# Nanobody variants against a Streblomastix strix B30.2/SPRY domain-containing protein

Target sequence: MSVPTEFNVIGGLPGLGPDIMLEVLSECRLISNAVQFVGVNKKTLNIKNHARFFKIIETLNYPISIINNDPSEIVFSDIDGIMKKISKKNDEWITVSLTQILENGIWQMEAEFNNSSDWAVVGIVRDTYNIFAGAHPCLNPHHNLMVSYGMRDFRQFMGNGKIYYKGIGTLGNIAYKDNQKIKAEFDSEKGTVIFSVDGVQQPVYVRGINEKVRFFIYIYKSQTSCTIRSLKKLIAPTTKHVANEIAVQW

Starting nanobody, numbered sequentially along the chain: QVQLQESGGGLVQAGGSLRLSCAASEHLFSRSSMGWFRQAPGKEREFVAAINWDGTSTYYADSVKGRFTISRDNAKRTQYLQMSSLKPEDTAVYYCAARSGRKPYPAYEFYEYWGQGTQVTVSS

The predicted pose of the binder on its target:
Amino acid sequence: MSVPTEFNVIGGLPGLGPDIMLEVLSECRLISNAVQFVGVNKKTLNIKNHARFFKIIETLNYPISIINNDPSEIVFSDIDGIMKKISKKNDEWITVSLTQILENGIWQMEAEFNNSSDWAVVGIVRDTYNIFAGAHPCLNPHHNLMVSYGMRDFRQFMGNGKIYYKGIGTLGNIAYKDNQKIKAEFDSEKGTVIFSVDGVQQPVYVRGINEKVRFFIYIYKSQTSCTIRSLKKLIAPTTKHVANEIAVQW
Amino acid sequence: QVQLQESGGGLVQAGGSLRLSCAASEHLFSRSSMGWFRQAPGKEREFVAAINWDGTSTYYADSVKGRFTISRDNAKRTQYLQMSSLKPEDTAVYYCAARSGRKPYPAYEFYEYWGQGTQVTVSS
């Protein structure tokens, strides 16, 4: 990739100060585009040493893609170059993971559901687990390799905001609903995943994660959609200890 | 109440026939694909046959293909397994199964509802 001619002032990119180069970087919106820009020449490469560079990278989104194990049942589409939408065709169990492996650093996914009839789950799955078409995250054996945070009580597994793992549901989190923003934050150093609903951190979390994982979602009803609003690698956690926290051991 | 109830099991001579029935509640039946599994003593539960939600597709384990026929009658909210040319190896407890999806699968972990089972015994 080269810089367009209209950005070549007298002296080219070296003729621009770091503030202007940082403004160009902030317009990339995706981490892959930022990596290409930083690598264009020696001056753009040096901008990674600038304090503002880390702030800009912190706001960049990672590409959102899914491992689509049932192409006949869902449509995966782009909304705005960042947000992606998973849309259901028929009444069928769909459990799909994002392609991004969560192995180091701090990762955050934000999602919302529409027309779910309360059949929706956000969670994590072991990166090596192949989620087959027709799988339900709360049935044996899948619940041994996946942790689920579901909406209201449908089927006794995931209702009332339970964190479900290995046949056991843990109460304490709210039963989130359609059009609420569900945020999951994985911290590889602490080995935790912590959930928030509309910016409110939930007390039931998962700990003891010492392996690579992926984010996943589950939906069922026709006309349901899931918008994956963002996928980010953070420099610092946004979650904290809360007085009423309850740990689910991975 | 969400329930599946099998009937039609019994004792039969090798080469004979039986028809198993599975009645389901109205709301379960209309939105579910259905299946039959069987379990002999000391063995894992194994797939026998399955039918999709509207009856247009059927699936069979290799061991029963050509001998067993799965069907469903939506008006009676019942699925059937017609078993012919029975062998002693077909002796097992037969389970009706359902999942809340349009497509069936040949593995028991994809089914959320199960009947109590009905014994089929094939004597030589």
């Amino acid at each position: 990739m080269s810089v367009p001619t209209e950005f070549n002032v007298i002296g080219g990119l070296p003729g621009l100060g770091p503030d202007i180069m940082l403004e160009v970087l902030s317009e990339c919106r995706l981490i892959s585009n930022a990596v290409q820009f930083v690598g264009v020449n020696k001056k753009t490469l040096n901008i990674k040493n600038h304090a503002r560079f880390f702030k800009i990278i912190e706001t960049l989104n990672y590409p959102i893609s899914i491992i689509n194990n049932d192409p006949s049942e869902i449509v995966f589409s782009d909304i705005d170059g960042i947000m992606k939408k998973i849309s259901k065709k028929n009444d069928e169990w769909i459990t799909v993971s994002l392609t991004q492996i969560l192995e180091n650093g701090i990762w955050q996914m934000e999602a919302e559901f529409n027309n779910s009839s309360d059949w929706a789950v956000v969670g994590i799955v072991r990166d090596t687990y192949n989620i087959f078409a027709g799988a339900h995250p709360c049935l044996n054996p899948h619940h041994n390799l996946m942790v689920s945070y579901g909406m209201r009580d449908f089927r006794q597994f995931m209702g009332n905001g339970k964190i479900y793992y290995k046949g056991i549901g843990t109460l304490g989190n709210i039963a989130y609903k359609d059009n609420q923003k569900i945020k999951a934050e994985f911290d590889s150093e602490k080995g935790t995943v912590i959930f928030s609903v509309d910016g409110v951190q939930q007390p039931v979390y998962v700990r003891g994660i010492n392996e690579k994982v992926r984010f996943f979602i589950y939906i069922y009803k026709s006309q349901t959609s899931c918008t994956i609003r963002s996928l980010k690698k953070l420099i610092a956690p946004t979650t904290k200890h809360v007085a009423n926290e309850i740990a689910v051991q991975w | 109440q969400v329930q599946l109830q099998e009937s039609g099991g019994g004792l039969v001579q090798a080469g004979g026939s039986l028809r198993l029935s599975c009645a389901a509640s109205e709301h379960l039946f209309s939105r579910s694909s259905m299946g039959w599994f069987r379990q002999a003593p000391g063995k894992e539960r194994e797939f026998v046959a399955a039918i999709n939600w509207d009856g247009t597709s059927t699936y069979y384990a290799d061991s029963v293909k050509g001998r067993f026929t799965i069907s469903r009658d939506n008006a009676k909210r019942t699925q059937y397994l017609q078993m012919s040319s029975l062998k002693p190896e077909d002796t097992a407890v037969y389970y009706c199964a359902a999942r809340s999806g349009r497509k069936p699968y040949p593995a028991y972990e994809f089914y959320e509802y199960w009947g109590q089972g009905t014994q089929v015994t094939v004597s030589s």

Every binding verdict here rests on the interface of a predicted structure, so structures and outcomes alike are computed rather than measured.

## Y111G

For the Y111G variant, predicted affinity declines, and the starting design remains the incumbent. In our binder's CDR3, Y111 only grazes target L139, yet with glycine there the complex cannot be modelled reliably. Perhaps the ring supports the loop's shape.

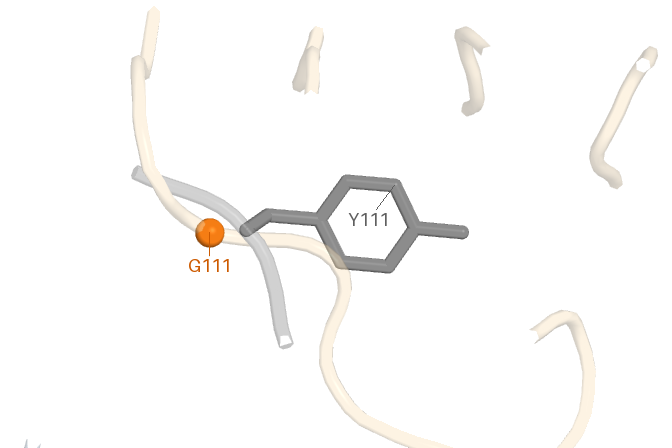
Y111G is overlaid on the earlier pose, old side chain gray and new orange; target residues, blue in these close-ups, are too distant to appear. Only one of the repeated predictions is pictured each time, with dashes for its possible hydrogen bonds; only those that persist from model to model count as bonds in the text.

## R102H

Judged against the incumbent, R102H confers little change in predicted binding and is set aside. This CDR3 position trades packing on target N90 for packing on target D91, while keeping its backbone hydrogen bonds to target D91 and E92. Those bonds need no particular side chain, which may explain the tolerance.

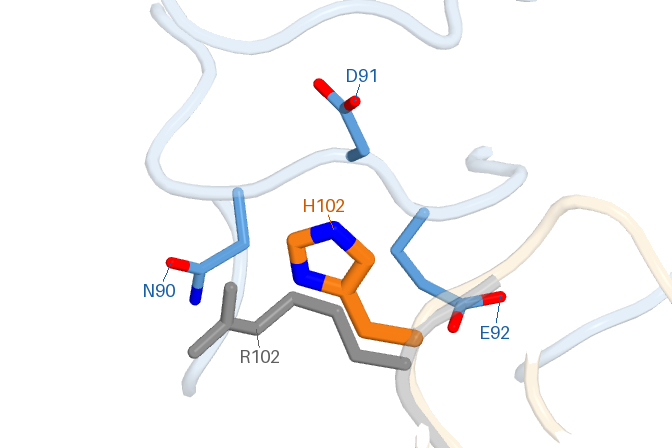
R102H is shown with target N90, D91 and E92.

## K103L + Y105G + F110Y + Y113F

If K103L + Y105G + F110Y + Y113F goes ahead, we expect the incumbent to remain the better binder. Binder K103 forms salt bridges with target D70 and E73, which leucine cannot make. Binder Y105 and F110 rest on the target loop around G134, and binder Y113 hydrogen-bonds to target R155. The variant has no dependable pose, and we cannot single out a cause.

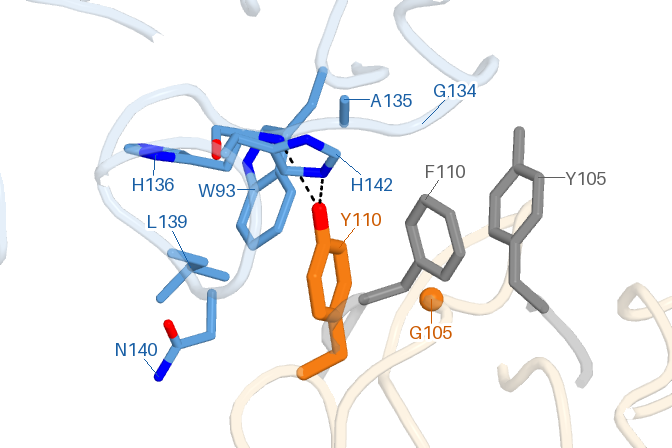
F110Y and Y105G are shown with target residues including W93, G134, A135 and L139.

## S100G

As a variant of the incumbent, S100G is a stronger predicted binder, and we carry it forward. The CDR3 serine packs against target Y220 and hydrogen-bonds to it through the backbone; the glycine backbone bonds to target W93 instead. Binder R102 also gains a salt bridge with target E73. Glycine's small size and flexibility plausibly let the loop settle differently.

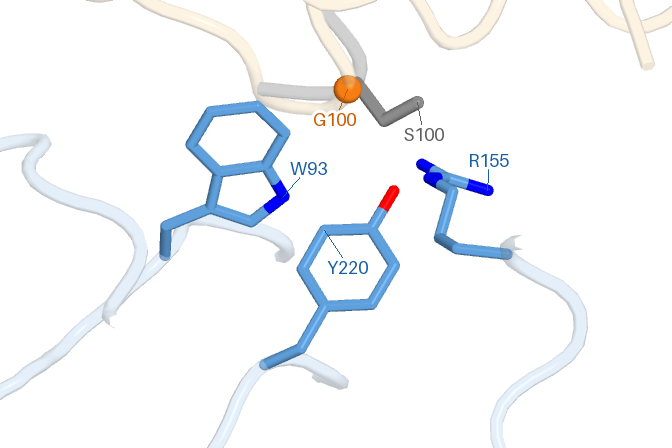
S100G is shown with target W93, R155 and Y220.

## G100D + G101A + Y105M + Y113F

For G100D + G101A + Y105M + Y113F, computed affinity falls sharply, so we keep the incumbent. No trustworthy pose emerges. Adding side chains to both glycines may crowd CDR3 near target E92 and W93, and aspartate could be repelled by that glutamate. But the binder also loses the Y105 ring beside target A133 and G134, and a hydroxyl at the lightly engaged Y113.

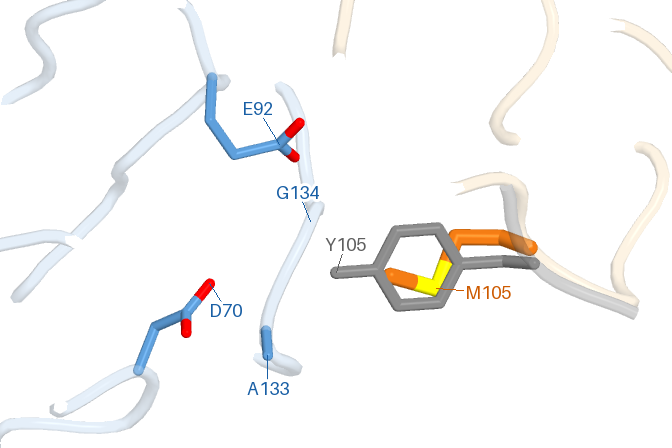
Y105M is overlaid on the earlier pose, with target D70, E92, A133 and G134.

## R102N

Judged against the incumbent, R102N confers diminished predicted binding and is dropped. Neutral, shorter asparagine cannot reproduce the arginine's salt bridge with target E73. That may matter in this version of the loop, although the variant's pose is too uncertain to tell us.

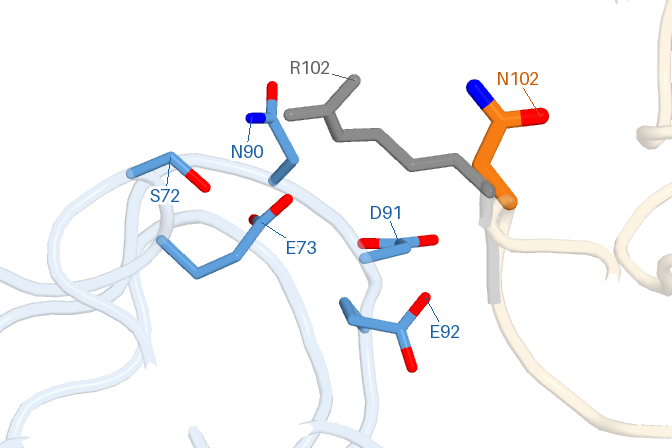
R102N is shown with target S72, E73, N90, D91 and E92.

## E109I

If E109I goes ahead, the incumbent is roughly matched in predicted binding, so it stays. The CDR3 glutamate packs against target P141, and hydrophobic isoleucine reaches target F132 as well. Meanwhile, binder F110 loses its contact with target A135, so gain and loss may cancel.

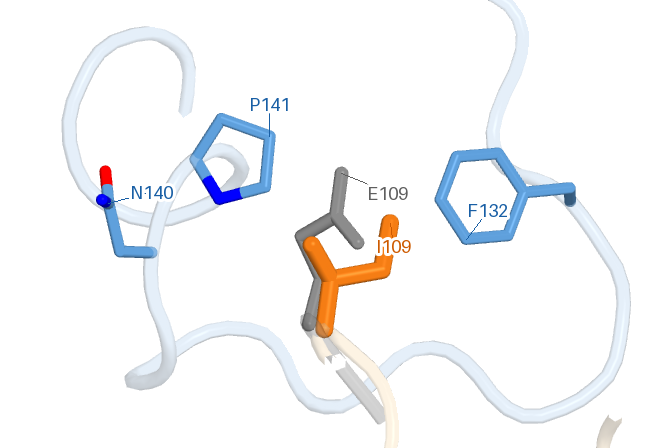
E109I is shown with target F132, N140 and P141.

## R102N + A107G + F110Y

As a variant, R102N + A107G + F110Y is predicted to bind more strongly, and it becomes the incumbent. Position 102 keeps only its backbone bond to target E92. Position 110 retains target G134 but leaves F132 and A135, and binder Y105 leaves target A133. Position 107 has no lasting contact either way.

These losses do not explain the improvement. Since R102N alone fares worse, its effect apparently depends on the rest of CDR3.

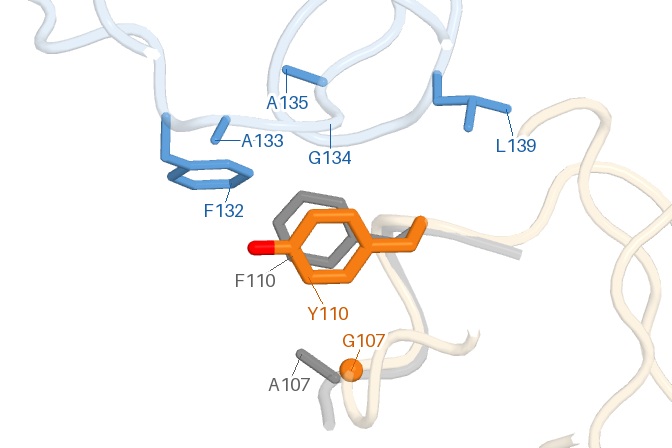
F110Y and A107G are shown with target F132, A133, G134, A135 and L139.

## M34F + G101S + E109I

For M34F + G101S + E109I, modelled affinity declines, and the incumbent stands. Position 34, in CDR1, stays off the interface. Where glycine merely brushes the target, binder S101 hydrogen-bonds to target E92 and packs against W93. Binder I109 firms up light contacts with target F132 and P141. However, binder N102 loses its backbone bond to target E92. Added contacts evidently do not guarantee a gain.

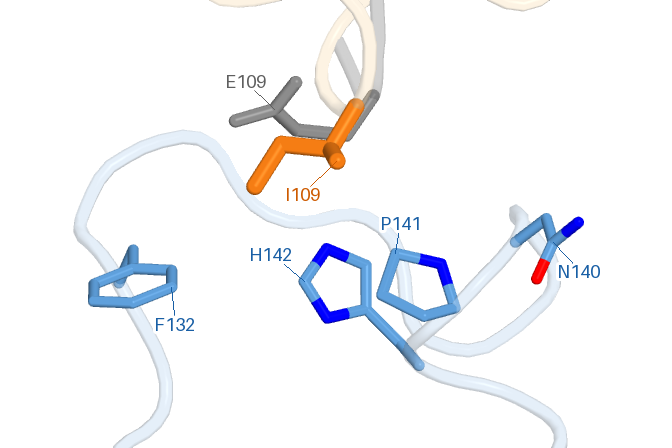
E109I is shown with target F132, N140, P141 and H142.

## D54N + G101S + P104A + Y108E

Judged against the incumbent, D54N + G101S + P104A + Y108E confers improved predicted binding, and we adopt all four replacements. Binder S101 now hydrogen-bonds to target E92 and the backbone of D91 and W93, a good setting for a small polar residue. Position 54, in CDR2, and positions 104 and 108 make no persistent contact before or after.

Binder R99 gains packing on target G134, and binder G100 a backbone bond to target W93. Against that, binder W53 leaves target D91, N102 loses its bond to target E92, and R31 approaches the like-charged target R155. Serine is a tempting explanation, but it also appears in the previous, weaker variant, so credit belongs to the set.

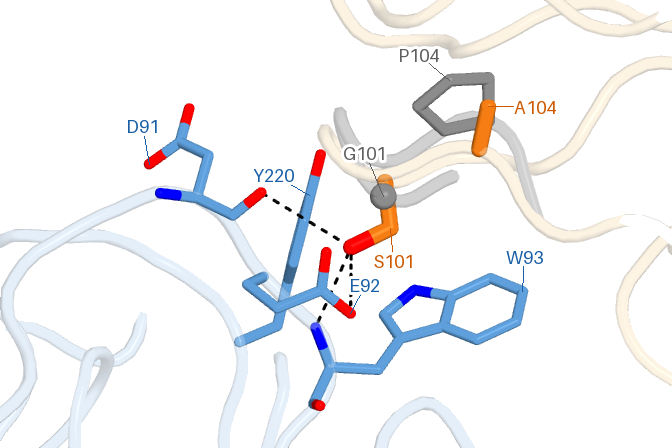
G101S and P104A are shown with target D91, E92, W93 and Y220.

## R31S + R99W + G100T + Y111I

If R31S + R99W + G100T + Y111I goes ahead, the incumbent remains by far the better predicted binder. The variant cannot be placed with confidence. Serine removes the like-charge pairing with target R155, but tryptophan cannot keep binder R99's salt bridge to target E92. Branched threonine may also disturb the backbone bonds to target W93 and Y220, and the Y111 ring is gone. Any of these could contribute.

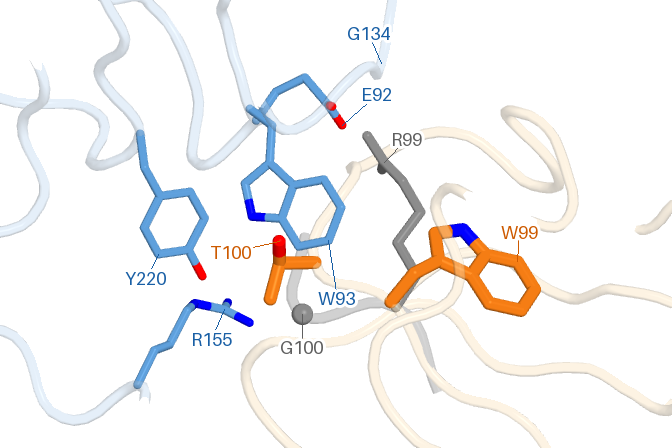
R99W and G100T are overlaid on the earlier pose, with target E92, W93, G134, R155 and Y220.

## M34F

As a variant of the incumbent, M34F is a stronger predicted binder and takes its place. Neither side chain has a sustained target contact, so the interface offers no explanation. Phenylalanine might alter packing within the nanobody, an effect that other replacements could have masked earlier.

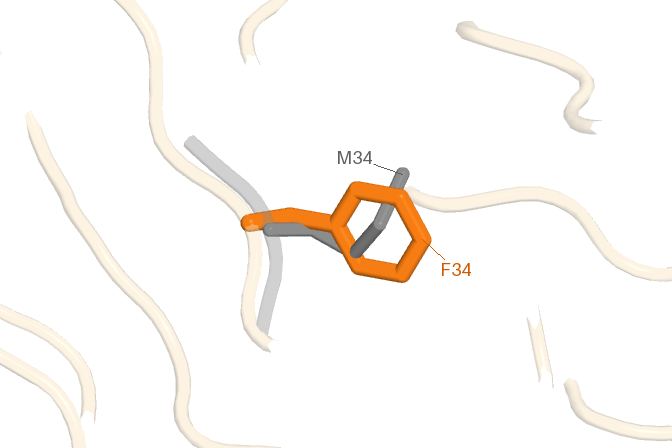
M34F is shown, with no target residue near enough to draw.

## R31K + G100S + Y105F + E112K

For R31K + G100S + Y105F + E112K, predicted affinity drops steeply, leaving the incumbent in place. Binder E112 packs against target W93 and L139, and reversing its charge near target R155 could be costly. Restoring serine at 100 may hurt too. The changes at 31, barely in contact, and 105, beside target G134, are conservative. Without a credible pose, these remain guesses.

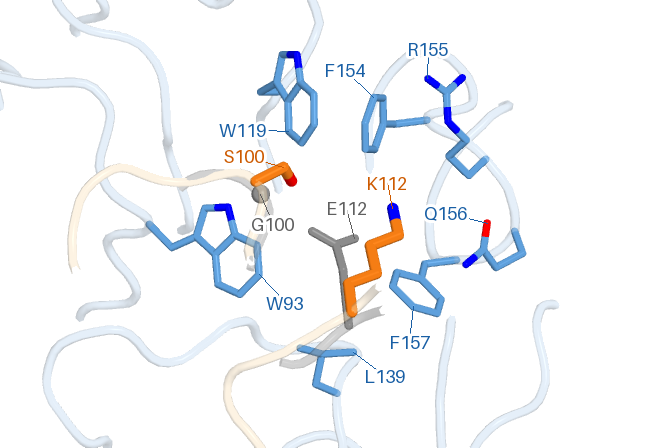
E112K and G100S are shown with target residues including W93, L139 and R155.

## R31S + G100W + N102R

Judged against the incumbent, R31S + G100W + N102R confers greatly diminished predicted binding and is discarded. Binder W100 keeps the backbone bonds to target W93 and Y220 and adds packing on W119 and R155. Position 31 stays marginal. Position 102 still packs against target D91, but both it and binder S101 lose their hydrogen bonds to that residue. The bulkier side chains may displace the loop.

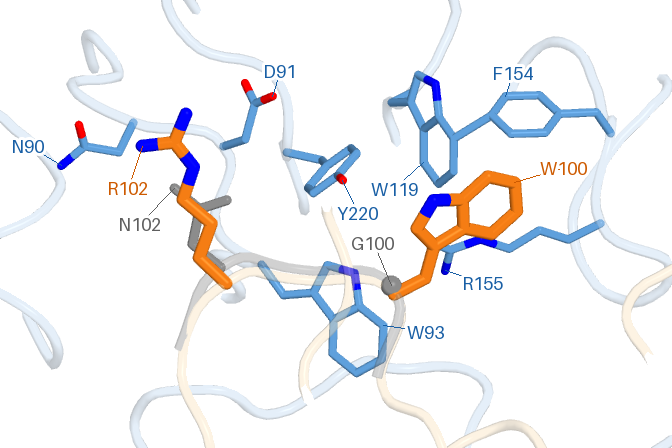
G100W and N102R are shown with target residues including D91, W93, W119, R155 and Y220.

## What this target wants

The best design carries M34F + D54N + S100G + G101S + R102N + P104A + A107G + Y108E + F110Y and is predicted to bind far better than the start, with a confidently modelled interface.

Final sequence: QVQLQESGGGLVQAGGSLRLSCAASEHLFSRSSFGWFRQAPGKEREFVAAINWNGTSTYYADSVKGRFTISRDNAKRTQYLQMSSLKPEDTAVYYCAARGSNKAYPGEEYYEYWGQGTQVTVSS

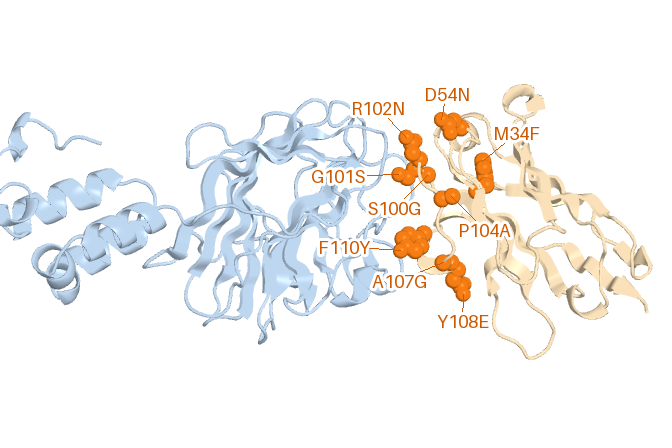
The final complex shows the target in pale blue, the binder in pale orange and the changed side chains as orange spheres.

The predictions favor a CDR3 that follows target D91, E92 and W93 closely. They favor positive residues facing the acidic surface: binder R99 pairs with target E92, and binder K103 with target D70 and E73. Between them, glycine at 100 bonds through its backbone to target W93 and Y220, while small polar S101 and N102 hydrogen-bond to target D91, with S101 also engaging E92 and W93.

Binder tyrosines 105 and 110 rest on target G134, and binder E112 lies against target W93 and L139. Away from the interface, the predictions also favor phenylalanine at 34.

They discourage glycine at 111 and offer no gain for isoleucine at 109. Side chains at 100, and losing the original charges at 99, 103 or 112, also look unfavorable, though apart from serine at 100 that evidence comes from combined replacements.